A binder for this site has to cover a small nonpolar patch of proline, alanine and other helix-borne side chains while accommodating the lysines, arginine and glutamates around it. The target is a putative transcriptional regulator from Bacillales, and the binder is a helical minibinder of 91 residues.

Target sequence: MSFDYKPFFKTLIDKEVTREQIKKDLQLSPATMAKLAKGENISMSVVDKLCDYLKCEVEDIISHVKSNKE

Starting design: SNNLSDAQIDRTISGFVAEVERLENKLNAAIANGESLDEVEAEIRRLHTDAMEMLYYVRDQPDFRDFMVEIVEVIEDLLRMVDEARARAAQ

Computed backbone of the complex, before any changes:
Amino acid sequence: MSFDYKPFFKTLIDKEVTREQIKKDLQLSPATMAKLAKGENISMSVVDKLCDYLKCEVEDIISHVKSNKE
Amino acid sequence: SNNLSDAQIDRTISGFVAEVERLENKLNAAIANGESLDEVEAEIRRLHTDAMEMLYYVRDQPDFRDFMVEIVEVIEDLLRMVDEARARAAQ
């Protein structure tokens, strides 16, 4: 299974929330932020926190990467 | 040579993610045990240097560059954690 968290970073910009602000408020670790940046799996508990904080839906945090994104 | 393919760049970025996680765990353990932070700080600074070199290498490839910007910022967060831990120990 492959996920892309580019929607999360776009949502931060759209909601005018800085990465520093959300990291502090949700106590997101550097390792979690690195995984978000690279597209590595994060726990659904983290996804739940992100959606709740940003008042958004899962599709605003994650997209499923299908083949052919070359 | 490091005329890297996209697959090799992707693997290198995943390597940075793994090292961030390892060094975060090492830093937290050193804080919890009251140990010197010098060794883990040196490792984080070496990783920062390596990440900056990779960022420069991929600077003209927007997708990879954006990843490496994020990685560099995360490594700088680890350095801030070191600074905060040293400040608490000095109080």

All structures and binding changes here come from a model's assessment of each interface, not from measurement. Every edit is in the binder, and each mutant is compared with the working design, the best one so far. Initially this is the starting design, which cannot be placed on the target with confidence.

For D10->Q, the prediction is that binding deteriorates. The edit replaces a carboxylate in helix 1 with a longer, neutral amide. Losing negative charge may be unfavorable near a lysine-rich site, but neither complex is defined well enough to assign a partner.

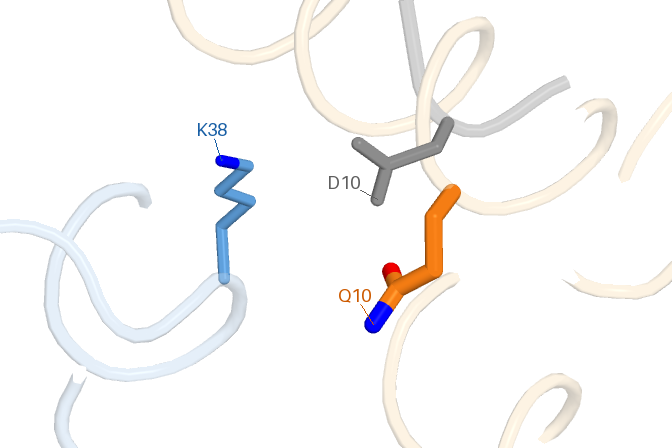
D10->Q is shown near target K38, with the old side chain in gray, the new one in orange and the target in blue. Here and below, any dashes link polar atoms that lie close in one sampled model; some don't hold up in repeat predictions, and the text doesn't count them.

Under L78->Y, the interface is expected to become weaker. An aliphatic side chain in helix 3 gives way to a larger ring with a polar hydroxyl. The added bulk may be hard to fit, although the binder's placement is uncertain with either residue.

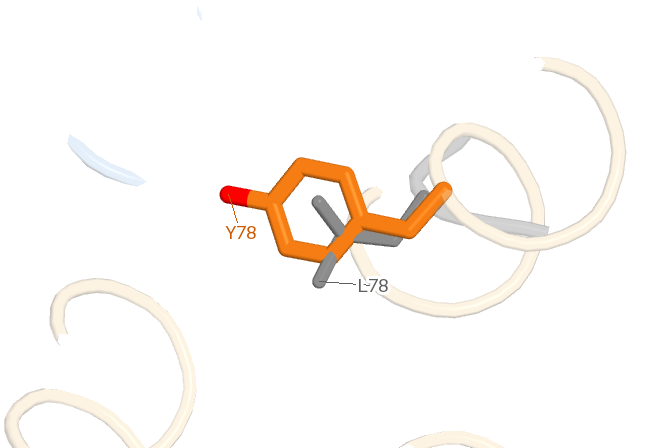
L78->Y is shown with the old binder laid onto the new pose and no target residue close enough to draw.

The E21->F mutant, modelled with the target, appears to be a weaker binder. Helix 1 loses an acid and gains an aromatic ring. Such an exchange generally pays only if the ring finds a nonpolar surface, and no reliable contacts are available to show one.

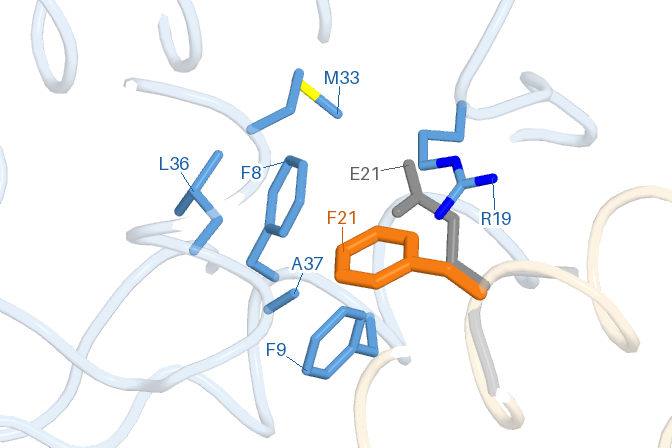
E21->F is shown with target F8, F9, R19, M33, L36 and A37, the old binder overlaid on the new pose.

With E73->R in place, the binder roughly matches the working design in predicted binding. Reversing this charge in helix 3 leaves the docking unresolved, and the edit is not kept.

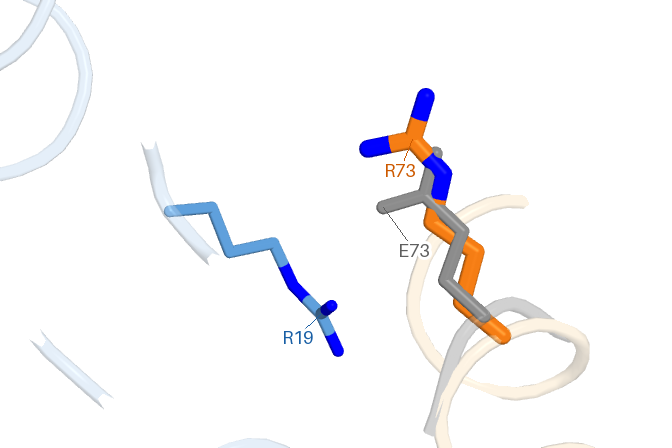
E73->R is shown beside target R19.

The computed effect of E24->I is to reduce binding. Isoleucine cannot make the side-chain hydrogen bonds open to glutamate at this helix 1 position. That may matter, but neither structure is dependable enough to identify a lost bond.

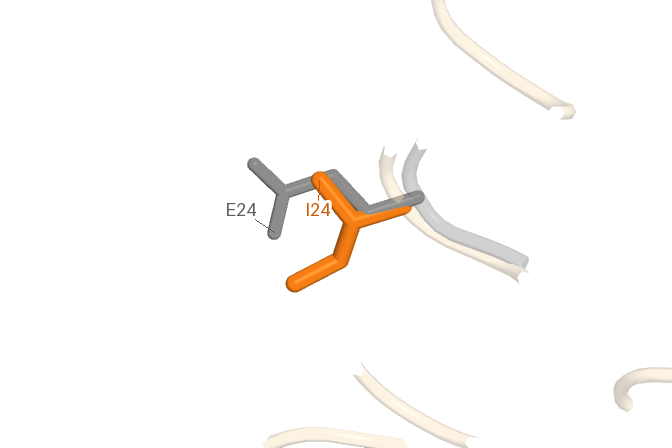
E24->I is shown with the old binder superposed on the new pose and no target residue within drawing range.

For V17->F, predicted binding deteriorates. Both residues are hydrophobic, so size or shape is the likelier difficulty at this point in helix 1. The orientation on the target remains doubtful in both designs.

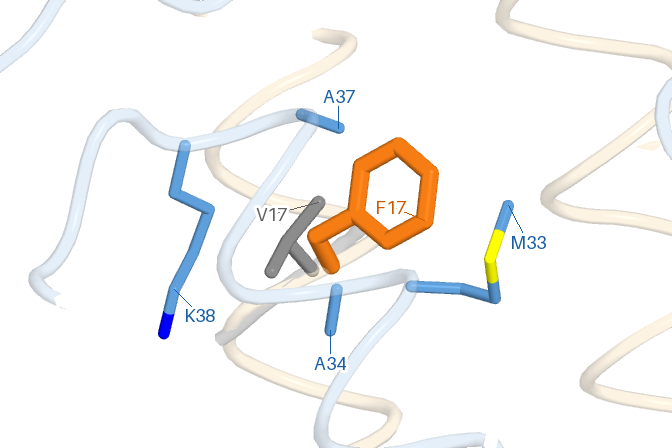
V17->F is shown with target M33, A34, A37 and K38, the old binder laid onto the new pose.

Under E73->K, the modelled interface becomes neither appreciably stronger nor weaker. Lysine, like arginine, fails to settle the binder on the target, which suggests that the charge at position 73 is not what limits this design.

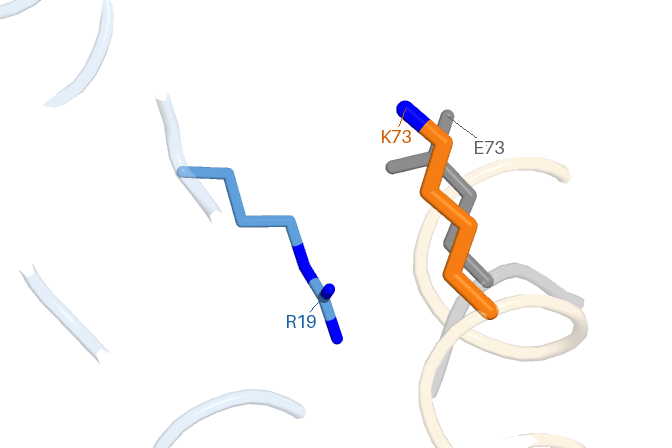
E73->K is shown beside target R19.

Modelled in the complex, the D77->S mutant seems to bind more weakly. Serine removes a negative charge from helix 3 and offers only a short hydroxyl in return. An electrostatic loss is plausible, though no trustworthy contact confirms it.

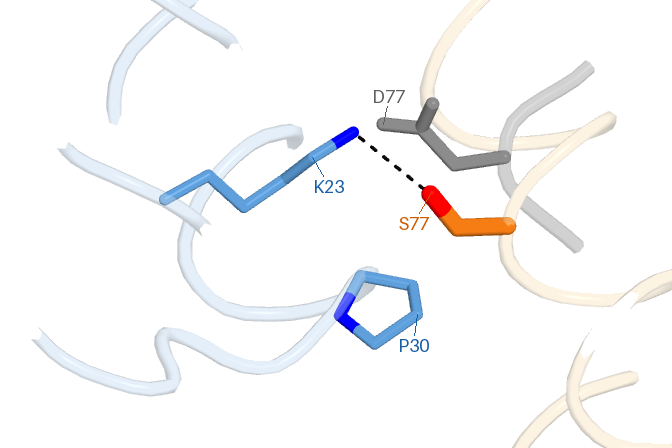
D77->S is shown with target K23 and P30.

With E24->H in place, the binder is predicted to underperform the working design. Histidine can form hydrogen bonds, yet it falls short as isoleucine does. The geometry is again uncertain, but the pair hints that glutamate's charge or shape matters here.

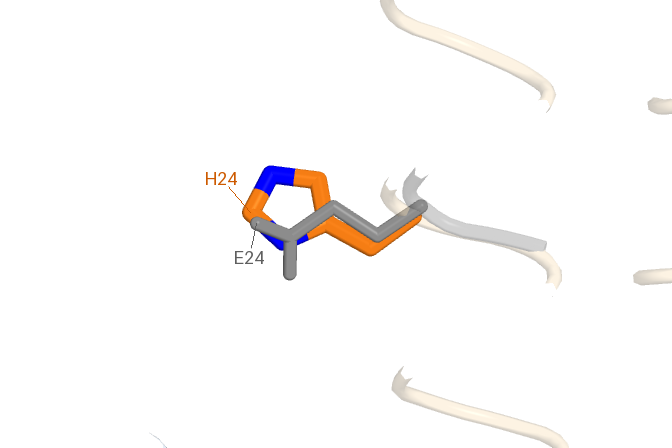
E24->H is shown with the old binder overlaid on the new pose and no target residue near enough to include.

What E70->M does in the model is leave binding about as it was. A flexible, nonpolar side chain replaces an acid in helix 3, and the complex stays poorly defined. No contacts explain the tie, and E70 is retained.

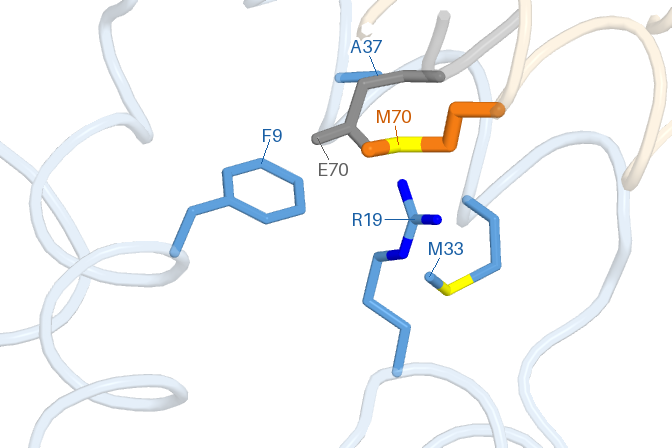
E70->M is shown with target F9, R19, M33 and A37.

For E21->R, the expectation is that binding deteriorates. Arginine and phenylalanine are chemically very different, but both remove the carboxylate. Without a credible docking, that shared loss is the simplest inference.

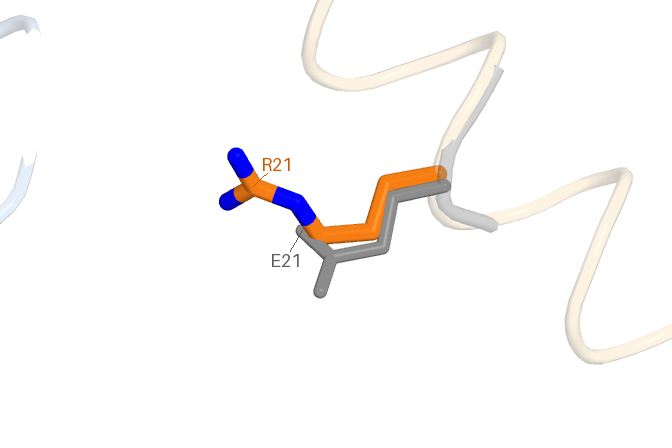
E21->R is shown with the old binder laid onto the new pose and no target residue in drawing range.

Under D77->E, the interface is predicted to weaken. The charge is preserved and the side chain grows by one methylene. Taken with the serine mutant, this suggests that position 77 is sensitive to reach and perhaps also to charge, although its contacts cannot be assigned in these structures.

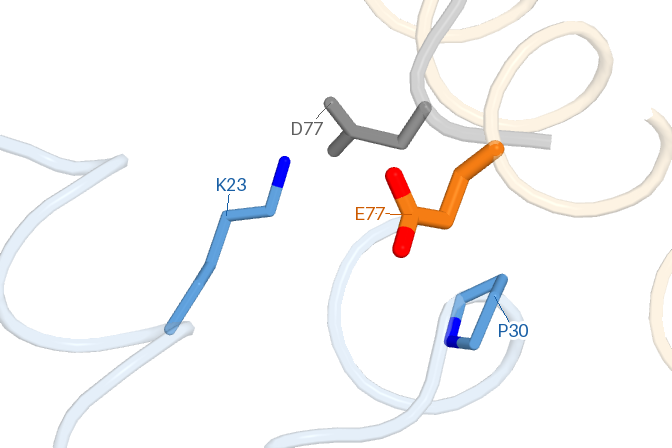
D77->E is shown with target K23 and P30.

The V74->A mutant, modelled with the target, appears to be a stronger binder. With valine the binder has no well-defined position, whereas with alanine it docks and A74 in helix 3 rests against target P30. A lone methyl probably lets the helix approach the rigid proline ring more closely than a branched side chain can, and alanine also favors helix formation. This mutant becomes the working design.

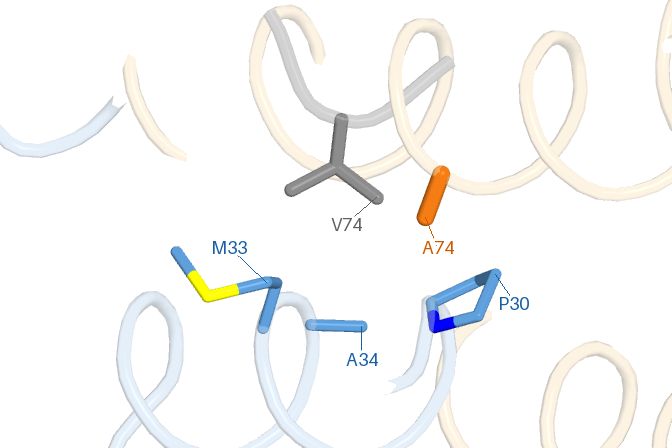
V74->A is shown with target P30, M33 and A34.

With A74->R in place, predicted binding falls far below that of the working design. The defined pose is lost, and with it the evidence of contact with target P30. A long, charged side chain presumably cannot fit where the methyl sits. Since valine also trails alanine, the position appears to have very little room, and A74 stays.

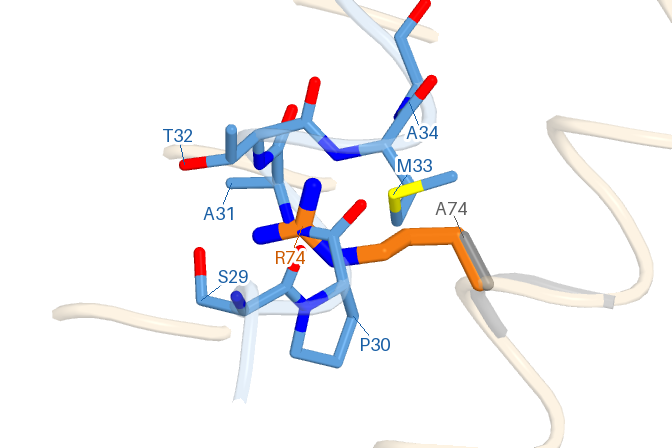
A74->R is shown with target S29 through A34, the mutant laid onto the earlier design's pose.

The computed effect of F67->I is to boost binding greatly. In helix 3, phenylalanine lies against target A37 and K38, and isoleucine meets the same residues, so the contacts alone do not explain the gain. A smaller aliphatic group may fit the alanine methyl and the hydrocarbon stem of the lysine better than a flat ring does. I67 joins A74 in the working design.

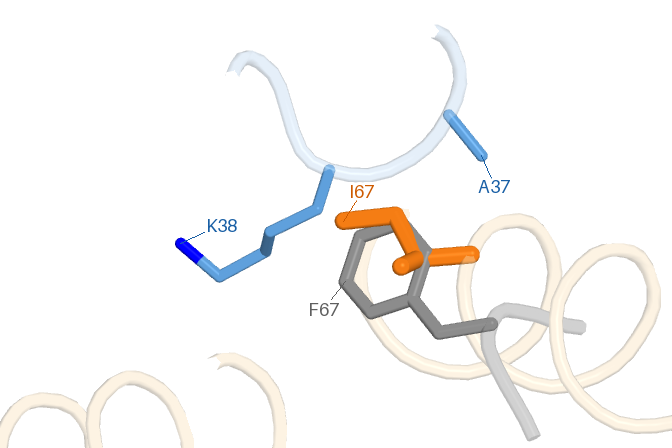
F67->I is shown with target A37 and K38.

For L78->W, predicted binding deteriorates sharply. Tryptophan touches target P30 as leucine does, but binder V20 and M81 lose their contacts with that proline, and binder E21 no longer rests against target A31. The large indole seems to prop the surfaces apart, keeping its own contact at the expense of others on both helices. Excess bulk would also fit the tyrosine result, and L78 is retained.

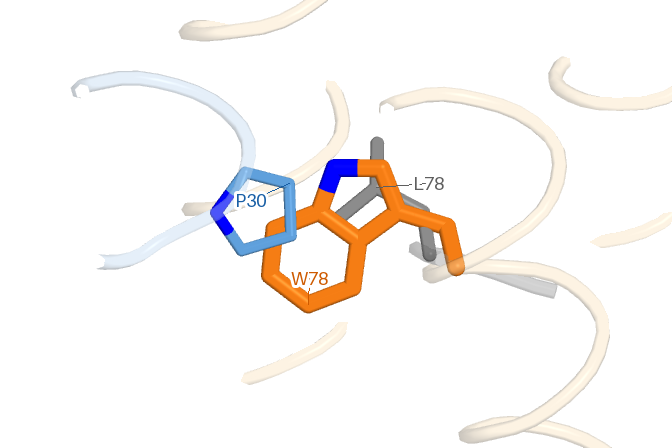
L78->W is shown beside target P30.

Under E24->I, now made alongside I67 and A74, the modelled interface becomes much weaker. In the working design, E24 forms hydrogen bonds to target S29 and the backbone of target A31, and also lies against that alanine. An isoleucine side chain can supply neither bond, and the mutant can no longer be placed reliably. The carboxylate thus appears to anchor helix 1, consistent with the losses for isoleucine and histidine in the starting design. E24 stays.

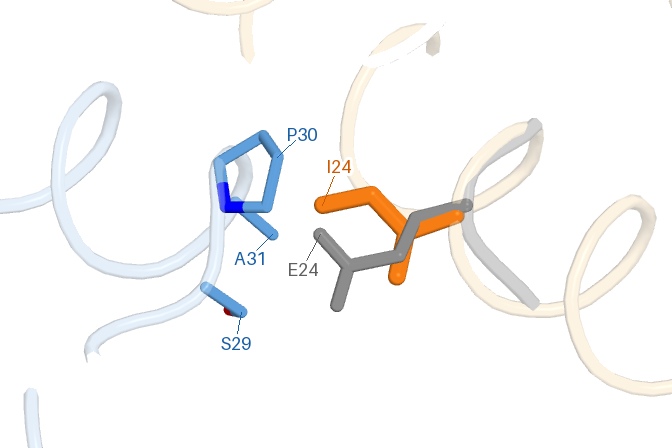
E24->I is shown with target S29, P30 and A31, the mutant overlaid on the earlier design's pose.

Modelled in the complex, the E70->I mutant seems a far stronger binder. Glutamate contacts target R19 and A37 and forms a salt bridge with the arginine. Isoleucine gives up the salt bridge, keeps both neighbors and reaches target F9, while binder I71 gains a contact with target A34. Nonpolar packing here is probably worth more than the ion pair. Hydrophobicity alone may not suffice, since methionine makes little difference in the starting design; either the branched shape or the presence of I67 and A74 could account for the contrast. I70 is carried forward.

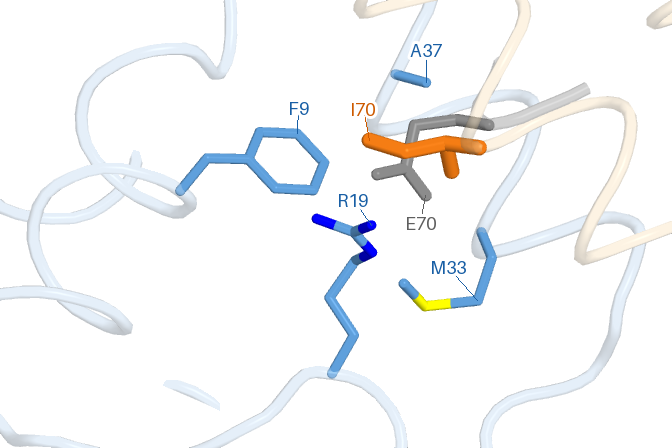
E70->I is shown with target F9, R19, M33 and A37.

What D77->P does in the prediction is reduce binding severely. Aspartate forms a salt bridge with target K23 and sits against target P30, despite the nearby negative charge of target E20. Proline removes that repulsion, but it loses the salt bridge and only grazes P30. On helix 1, binder V20 and E24 lose their packing against target A31, and E24 gives up its hydrogen bond to target S29 while coming to touch P30. Lacking a backbone NH, proline probably distorts helix 3 and shifts the wider interface. The edit is not kept.

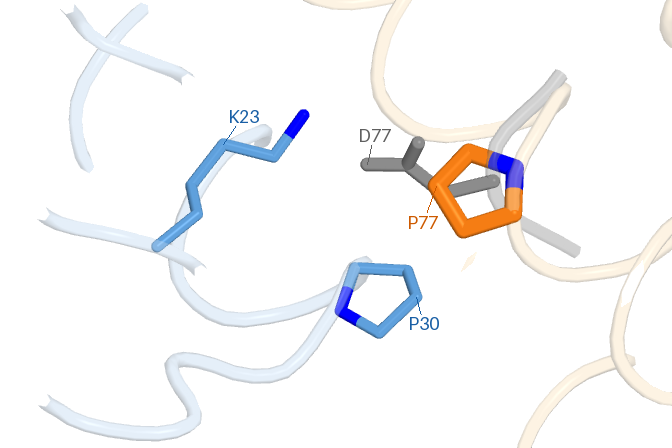
D77->P is shown with target K23 and P30.

The best design of the series is F67->I/E70->I/V74->A. It has a confidently modelled interface and is predicted to bind far better than the starting design.

Final design: SNNLSDAQIDRTISGFVAEVERLENKLNAAIANGESLDEVEAEIRRLHTDAMEMLYYVRDQPDFRDIMVIIVEAIEDLLRMVDEARARAAQ

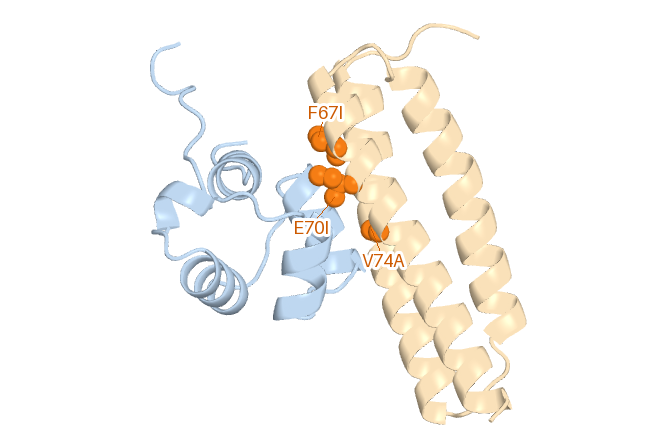
The whole final complex is shown with the target in pale blue, the binder in pale orange and the side chains that differ from the start as orange spheres.

The predictions favor a binder that presents closely fitted, mostly aliphatic side chains from helices 1 and 3. Target P30 is the focus, surrounded by binder V20, A74, D77, L78 and M81, with a very small residue preferred at 74 and leucine preferred to an aromatic at 78. Isoleucine is favored at 67, against target A37 and K38, and at 70, against target F9, R19 and A37. Binder V17 and I71 extend this surface over target A34, and binder I13 meets target K38.

Around that center, the predictions favor well-placed acids. Binder E24 bonds to target S29 and the A31 backbone, while binder D10, E21 and D77 pair with target K38, K35 and K23, respectively. Binder S14, which no mutant tests, adds hydrogen bonds to target K38 and E40. Ion pairs with target R19 look more dispensable: the one from position 70 can be traded for packing, and binder E73, which also lies near target E20, tolerates charge reversal, at least in the starting design. The changes to avoid, by these predictions, are added bulk at 17, 74 or 78, a return to phenylalanine at 67, loss of the acids at 10, 21 or 24, and replacement of the short aspartate at 77, above all by proline.